# Designing a nanobody against a TonB C-terminal domain

How can a binder grip an exposed β-strand edge surrounded by charges of both signs? It has to match backbone hydrogen bonds, cover greasy patches and accommodate both acids and bases. This is the problem posed by our site on a TonB C-terminal domain-containing protein from an Oxalobacteraceae bacterium.

Target sequence: MFGSVDQDIGVTMYIDSWRQKVERNGNMNYRPSAPDGAREDPVVTVSIRSDGSVEEIAIVRSSGLPEIDNAVRRIVGLYARYGAFPPDLARRYDVIEIRRIWRFDDKLRIREEMR

Starting nanobody: QVQLVESGGGLVQPGGSLRLSCAASGSTVSTTTMGWYRQAPGKQRELVAHIRITGRTNYADSVKGRFTISRDNAKNTVYLQMNSLKPEDTAVYYCNEATFVYGKGGNLIPLEYLSWGQGTQVTVSS

Folding the sequences together gives this model.
Amino acid sequence: MFGSVDQDIGVTMYIDSWRQKVERNGNMNYRPSAPDGAREDPVVTVSIRSDGSVEEIAIVRSSGLPEIDNAVRRIVGLYARYGAFPPDLARRYDVIEIRRIWRFDDKLRIREEMR
Amino acid sequence: QVQLVESGGGLVQPGGSLRLSCAASGSTVSTTTMGWYRQAPGKQRELVAHIRITGRTNYADSVKGRFTISRDNAKNTVYLQMNSLKPEDTAVYYCNEATFVYGKGGNLIPLEYLSWGQGTQVTVSS
């Protein structure tokens, strides 16, 4: 029987730290060509191992534009490894699944999905 | 919007088999962790099995060796094959889409329950 994410502040803090790093990387390295056409904000799951390596990148909902979907993969892949889990977190957990909306406007913003 | 529709439940004798299906729309079963949960009357809902994006599976101890979770990406459907059914397997079975933190020893903590089906009844009795 498991509770919600709100019961583990260490996980929440790790995800927020990860988000800030990804946004920084995207904003430094993403160079959008002004694409025309309909698009969606992609929904992406990134699974992070306790050593900070990426286990999986899954595009849950495509943006509808290959340039954007490929940018997601490139931005995540700019690091071979994100920060390792802090010791207390690593003692308890091996993988965190991080599912977020990636909004590419004038800059990259990673947001929780609305319910 | 995501919809998950379970089917395949019914009445079965002890020792029998059933295959549950979960047809998804509005999401892709191969890009999200999918799971089966069950709830018997008066009890809390419990995890039965899940299948990760990677294809790795995990099972509750009470069903290991008897139940198999799988998915068919072409049909966007997740299955639960239930063999050697026992009266204690009687419950409403729910399909679910969620994200998790995976712990040591195969433990897992849900981060966010994203979508639930309406459930399908499984009754195991003589």

All structures and binding effects here are computed estimates that would need experimental confirmation. Numbering runs sequentially along each chain, without an antibody scheme.

Initially, the binder's CDR3 loop pairs with the target strand from Asp94 to Glu97, while CDR1 and CDR2 reach that strand and its neighbors. Each candidate mutates the current lead, the best design so far, beginning with this nanobody. Mutations are always in the binder.

## Candidate 1

Is it bad news for binding to change arginine 52 to valine, isoleucine 109 to histidine, leucine 111 to phenylalanine and glutamate 112 to arginine?

Prediction: Yes, binding weakens.

Val52 gives up the salt bridge to target Glu55, and Arg112 trades target Arg115 for target Glu112. His109 adds contact with target Val5, while Phe111 spreads onto target Val11 and Ile15. The added packing apparently cannot offset the other changes.

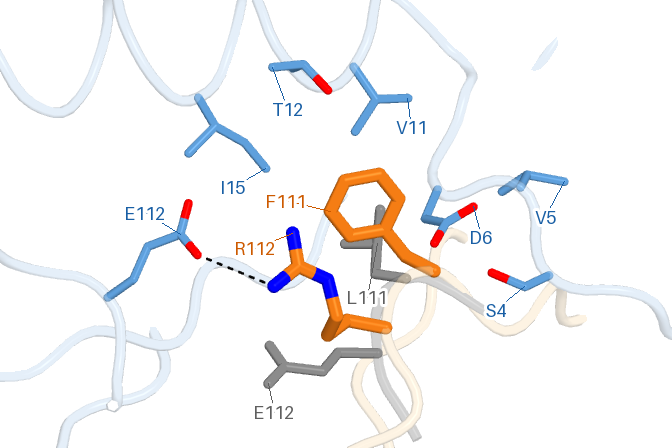
Leucine 111 to phenylalanine and glutamate 112 to arginine near target Val5, Val11, Ile15 and Glu112, with old side chains gray, new ones orange and target residues blue. The close-ups each come from a single predicted structure, whose polar contacts are dashed; only those that persist from model to model count as bonds in the text.

## Candidate 2

Tighter or looser binding after leucine 108 to arginine, isoleucine 109 to tyrosine, glutamate 112 to aspartate and tyrosine 113 to arginine?

Prediction: Looser.

Position 108 stays off the target, Tyr109 adds target Val5, and Arg113 leans on target Phe2. The acid at 112 switches from target Arg115 to Arg100. Adding positive charge near an arginine-rich surface may hurt, but no mutation is isolated.

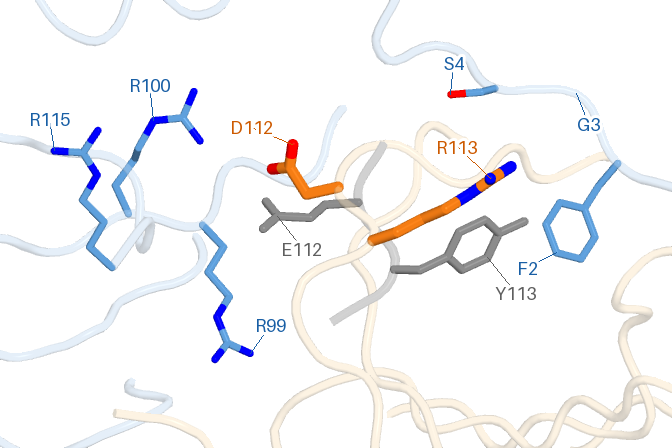
Tyrosine 113 to arginine and glutamate 112 to aspartate near target Phe2, Arg100 and Arg115.

## Candidate 3

Is binding better after threonine 32 to asparagine, or not?

Prediction: No, it is far worse.

Both side chains hydrogen-bond to target Arg99 from CDR1, so the contacts do not explain the loss.

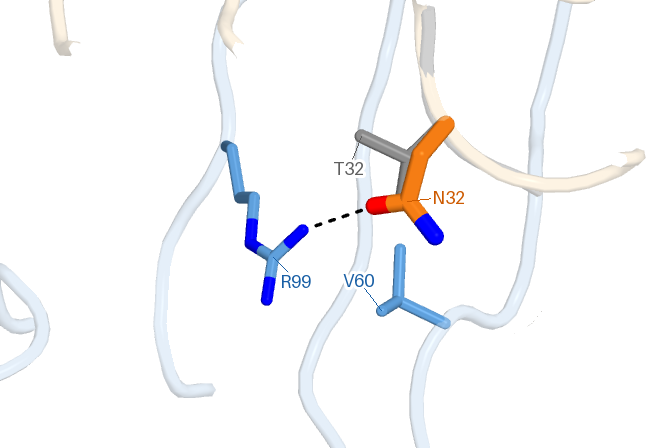
Threonine 32 to asparagine beside target Val60 and Arg99.

## Candidate 4

Does binding drop with threonine 99 to arginine, valine 101 to phenylalanine and leucine 108 to alanine?

Prediction: Yes, sharply.

No reliable bound structure emerges. Thr99 previously lay against target Arg99, and Val101 nestled among target Val11, Tyr93 and Ile96, while Leu108 had no lasting contact. Charge repulsion at 99 and crowding at 101 are both plausible causes.

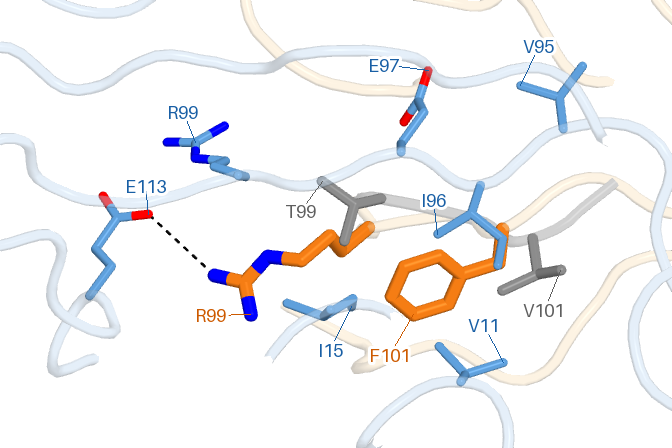
Valine 101 to phenylalanine and threonine 99 to arginine near target Val11, Ile96 and Arg99.

## Candidate 5

Does changing isoleucine 109 to valine make the nanobody bind more tightly than the current lead?

Prediction: No, about as tightly.

The smaller CDR3 side chain leaves target Tyr93 for Ser4 and Val5, apparently an even exchange. Isoleucine stays.

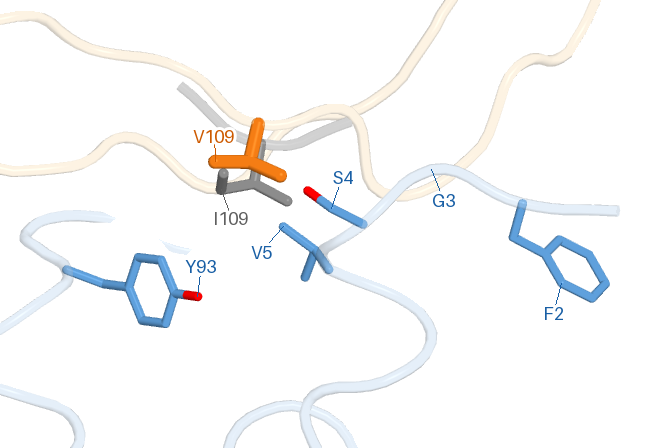
Isoleucine 109 to valine near target Ser4, Val5 and Tyr93.

## Candidate 6

Is glutamate 112 to aspartate bad news for binding?

Prediction: No, it is good news.

The salt bridge to target Arg115 persists. A shorter acid may lose less flexibility in forming it, though the contacts show no difference. This mutation, part of the unsuccessful candidate 2, helps on its own and enters the current lead.

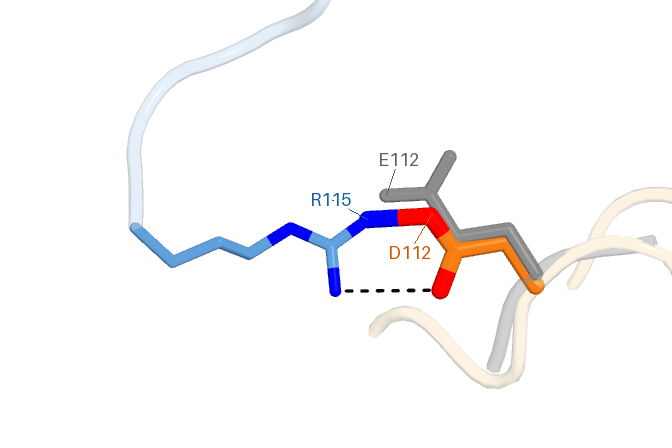
Glutamate 112 to aspartate beside target Arg115.

## Candidate 7

Tighter or looser binding after arginine 52 to leucine?

Prediction: Neither, really.

CDR2 loses its salt bridge to target Glu55, and binder Thr33 its hydrogen bond to target Glu97. New hydrogen bonds from binder Thr28 and Lys104 to the target backbone at Val60 and Ala90, respectively, may compensate. The bridge seems dispensable, but arginine stays.

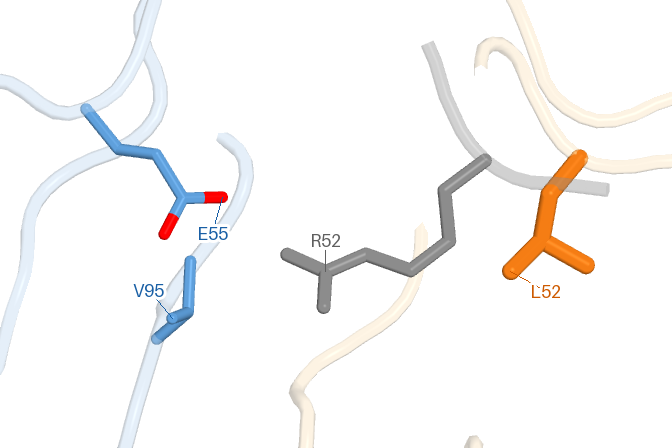
Arginine 52 to leucine near target Glu55 and Val95.

## Candidate 8

Is binding better after threonine 31 to valine, threonine 54 to asparagine and leucine 114 to tyrosine?

Prediction: Better, yes.

Val31 keeps the nonpolar contact with target Ile59 and Val60 but leaves Ala58. Asn54 only grazes target Glu55, where threonine rested. Tyr114 extends beyond target Arg99 to Glu113. Although binder Asp112 loses its salt bridge, the trio becomes part of the current lead.

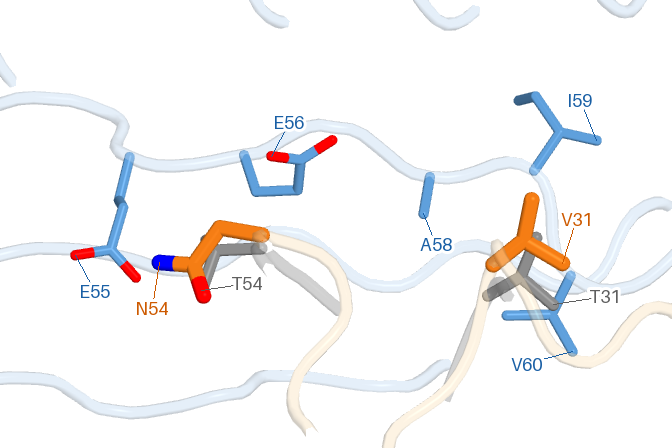
Threonine 31 to valine and threonine 54 to asparagine near target Glu55, Ile59 and Val60.

## Candidate 9

Does binding drop when tyrosine 114 reverts to leucine?

Prediction: Yes, it drops.

Leucine touches target Arg99 but misses Glu113, and the return of binder Asp112's salt bridge does not rescue it. This isolates a benefit of tyrosine, probably because its broad ring covers more of these long, charged side chains.

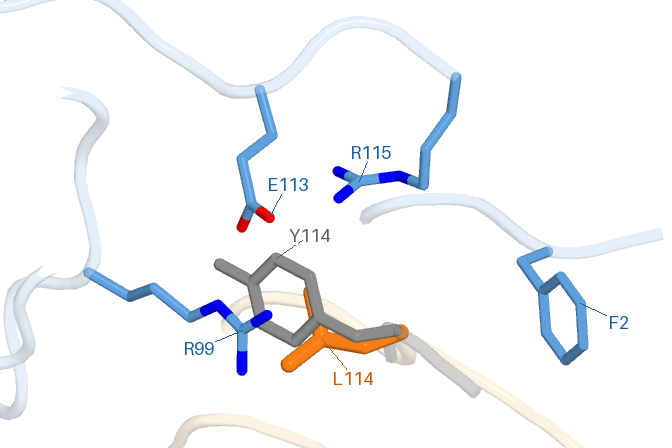
Tyrosine 114 to leucine near target Arg99, Glu113 and Arg115.

## Candidate 10

Does the valine 31 to arginine variant bind more tightly than the current lead?

Prediction: No, about the same.

Arginine exchanges packing against target Ile59 and Val60 for a hydrogen bond to the Ile59 backbone, and approaches the like-charged target Arg73. Gains and costs seem to cancel, so valine stays.

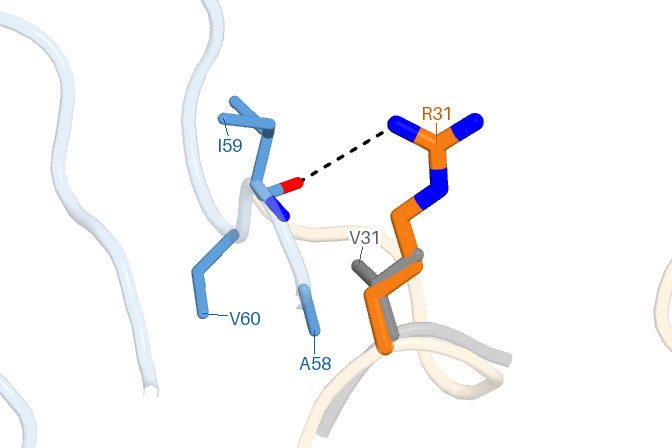
Valine 31 to arginine beside target Ala58, Ile59 and Val60.

## Candidate 11

Is leucine 111 to alanine bad news for binding?

Prediction: Yes, it is.

In the current lead, leucine only brushes target Gln7, Val11, Ile96 and Glu97, whereas alanine settles against target Val5. The contacts hardly explain the loss; leucine may shield nonpolar surface or support the CDR3 loop.

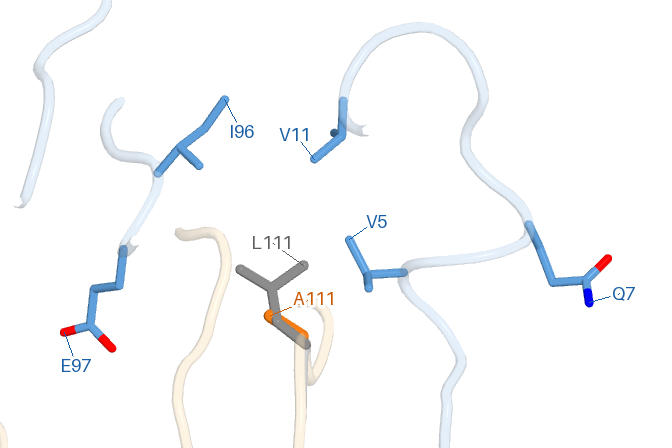
Leucine 111 to alanine near target Val5, Val11 and Ile96.

## Candidate 12

Tighter or looser binding after valine 31 to threonine, asparagine 54 to alanine, lysine 104 to methionine and tyrosine 114 to isoleucine?

Prediction: Much looser.

Uncharged Met104 loses lysine's salt bridge to target Asp94 and backbone bond to target Arg92. Ile114 misses target Glu113, Thr31 only skims the target, and Ala54 loses touch. Positions 104 and 114 are likely contributors, though their shares cannot be separated.

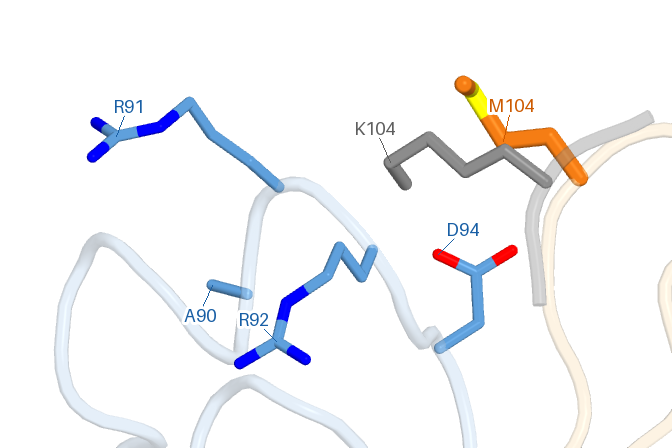
Lysine 104 to methionine near target Arg91, Arg92 and Asp94.

## Candidate 13

Is binding better after threonine 32 to asparagine, threonine 33 to serine, leucine 108 to proline and tyrosine 113 to glutamine?

Prediction: Yes, it improves.

Asn32 and Ser33 preserve the hydrogen bonds to target Arg99 and Glu97, respectively. Gln113 leaves target Phe2. Pro108, like leucine, stays off the target, but may shape the loop, since binder Pro110 gains a backbone bond to target Val5.

All four enter the current lead, with no single one earning the credit. Asn32 was very costly alone, so its effect seems to depend on context.

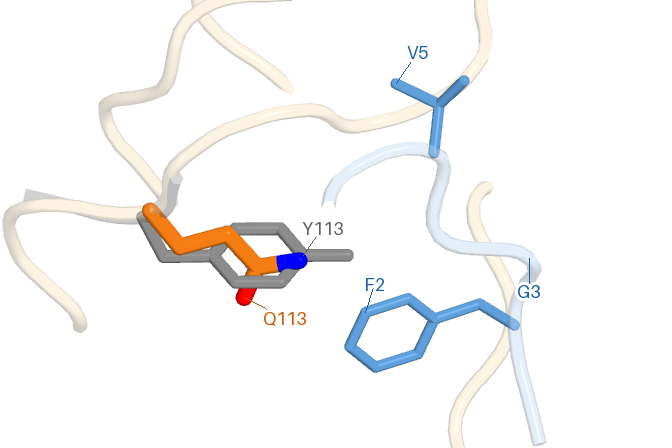
Tyrosine 113 to glutamine near target Phe2, Gly3 and Val5.

## Candidate 14

Does binding drop with glutamate 97 to aspartate, threonine 99 to histidine and phenylalanine 100 to asparagine?

Prediction: Yes, steeply.

Asp97 keeps the salt bridge to target Arg99 and adds Arg115. His99 bonds to the backbone of target Arg99 but stops packing against target Glu97, and binder Asn32 loses its hydrogen bond. Asn100 retains the backbone pairing with target Glu97. The contacts explain little; losing phenylalanine's ring may destabilize the loop.

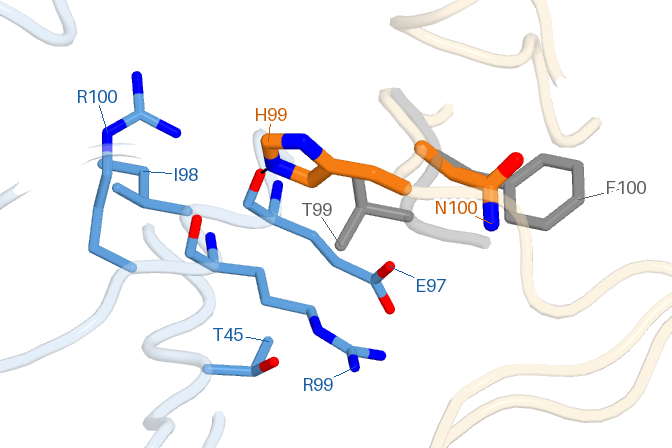
Threonine 99 to histidine and phenylalanine 100 to asparagine near target Glu97 and Arg99.

## Candidate 15

Does the nanobody bind more tightly with serine 33 to arginine, isoleucine 53 to valine, tyrosine 102 to lysine and aspartate 112 to glycine?

Prediction: No, far less tightly.

The modelled complex is too uncertain to read. Previously, Ser33 and Tyr102 hydrogen-bonded to target Glu97, Ile53 covered target Thr45, Glu56 and Ala58, and Asp112 paired with target Arg115. Long, positive side chains may fit poorly around target Glu97 despite their complementary charge.

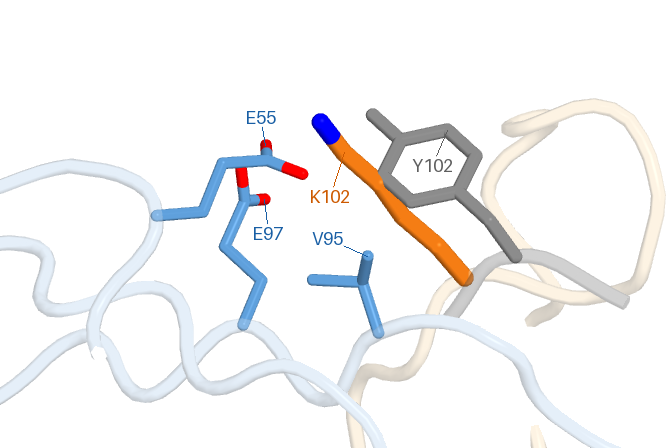
Tyrosine 102 to lysine near target Glu55, Val95 and Glu97.

## Candidate 16

Is isoleucine 53 to valine, on its own, bad news for binding?

Prediction: Neither good nor bad.

Valine loses target Thr45 but keeps Glu56 and Ala58, which appears sufficient. This mutation alone therefore cannot account for candidate 15. Isoleucine stays.

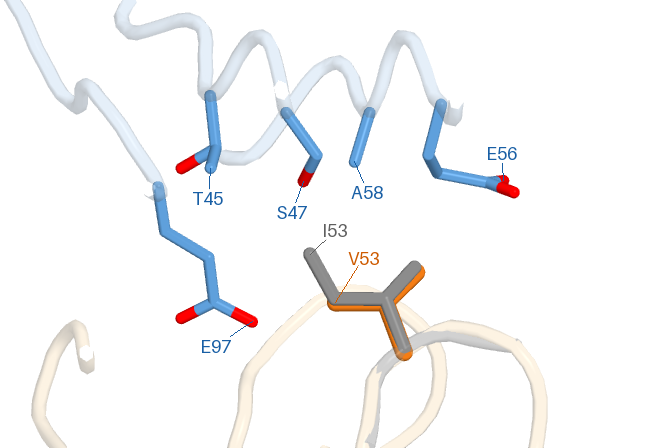
Isoleucine 53 to valine near target Thr45, Glu56 and Ala58.

## Candidate 17

Tighter or looser binding after serine 33 to aspartate?

Prediction: Looser.

A hydroxyl that hydrogen-bonds to target Glu97 gives way to a negative charge, which probably repels it. Binder Ile53 also slips off target Thr45 and Ala58.

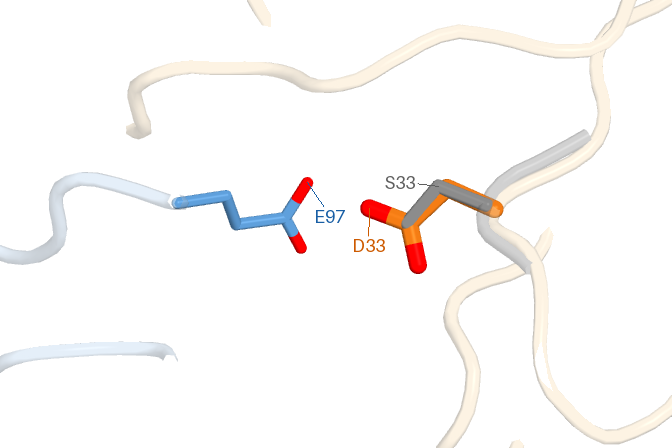
Serine 33 to aspartate beside target Glu97.

## Candidate 18

Is binding better after tyrosine 102 to leucine, glycine 103 to aspartate, aspartate 112 to threonine and tyrosine 114 to valine?

Prediction: No, it is much worse.

Leu102 preserves the backbone pairing but loses tyrosine's hydrogen bond to target Glu97. Asp103, like glycine, only grazes target Arg92 to Asp94. Thr112 forfeits the salt bridge to target Arg115, and Val114 loses contact altogether. Backbone pairing apparently cannot make up for these combined losses.

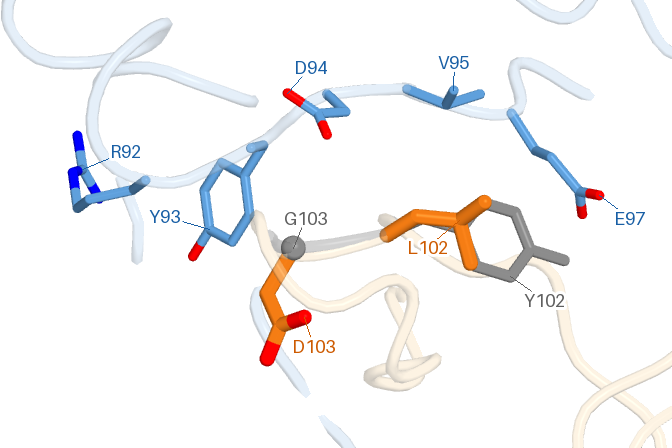
Tyrosine 102 to leucine and glycine 103 to aspartate near target Asp94, Val95 and Glu97.

## What this target wants

The best design is candidate 13, which also carries the mutations of candidates 6 and 8. It has a confidently modelled interface and is predicted to bind far better than the starting nanobody.

Final sequence: QVQLVESGGGLVQPGGSLRLSCAASGSTVSVNSMGWYRQAPGKQRELVAHIRINGRTNYADSVKGRFTISRDNAKNTVYLQMNSLKPEDTAVYYCNEATFVYGKGGNPIPLDQYSWGQGTQVTVSS

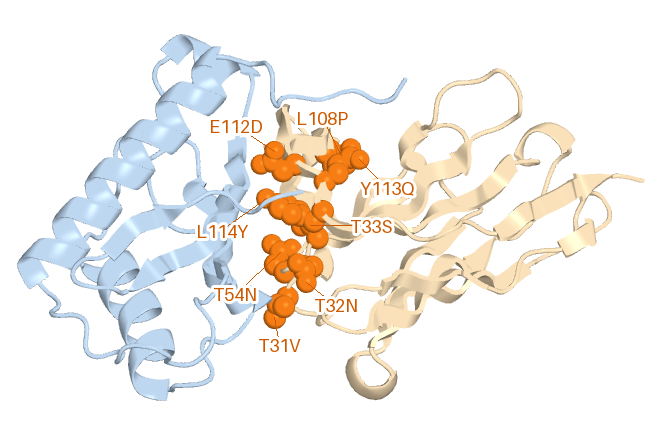
The final complex, with the target pale blue, the binder pale orange and side chains that differ from the start as orange spheres.

The predictions favor keeping the CDR3 core: Phe100 and Tyr102 paired with the target strand, compact Val101 against target Tyr93 and Ile96, Lys104 bridging to target Asp94, and Glu97 and Thr99 facing target Arg99. These were mutated only in groups, so their individual importance is inferred.

Single mutations give firmer support to a short acid at binder position 112 near target Arg115, tyrosine at 114 across target Arg99 and Glu113, and leucine over alanine at 111. A small hydroxyl at 33 suits target Glu97. Binder positions 31, 52, 53 and 109 tolerate some variation.

The predictions argue against an acid at 33, against smaller aliphatic residues at 114 and, more tentatively, against bulky or positive additions at 33, 99 and 101. Asn32 is supported only in the combination tested.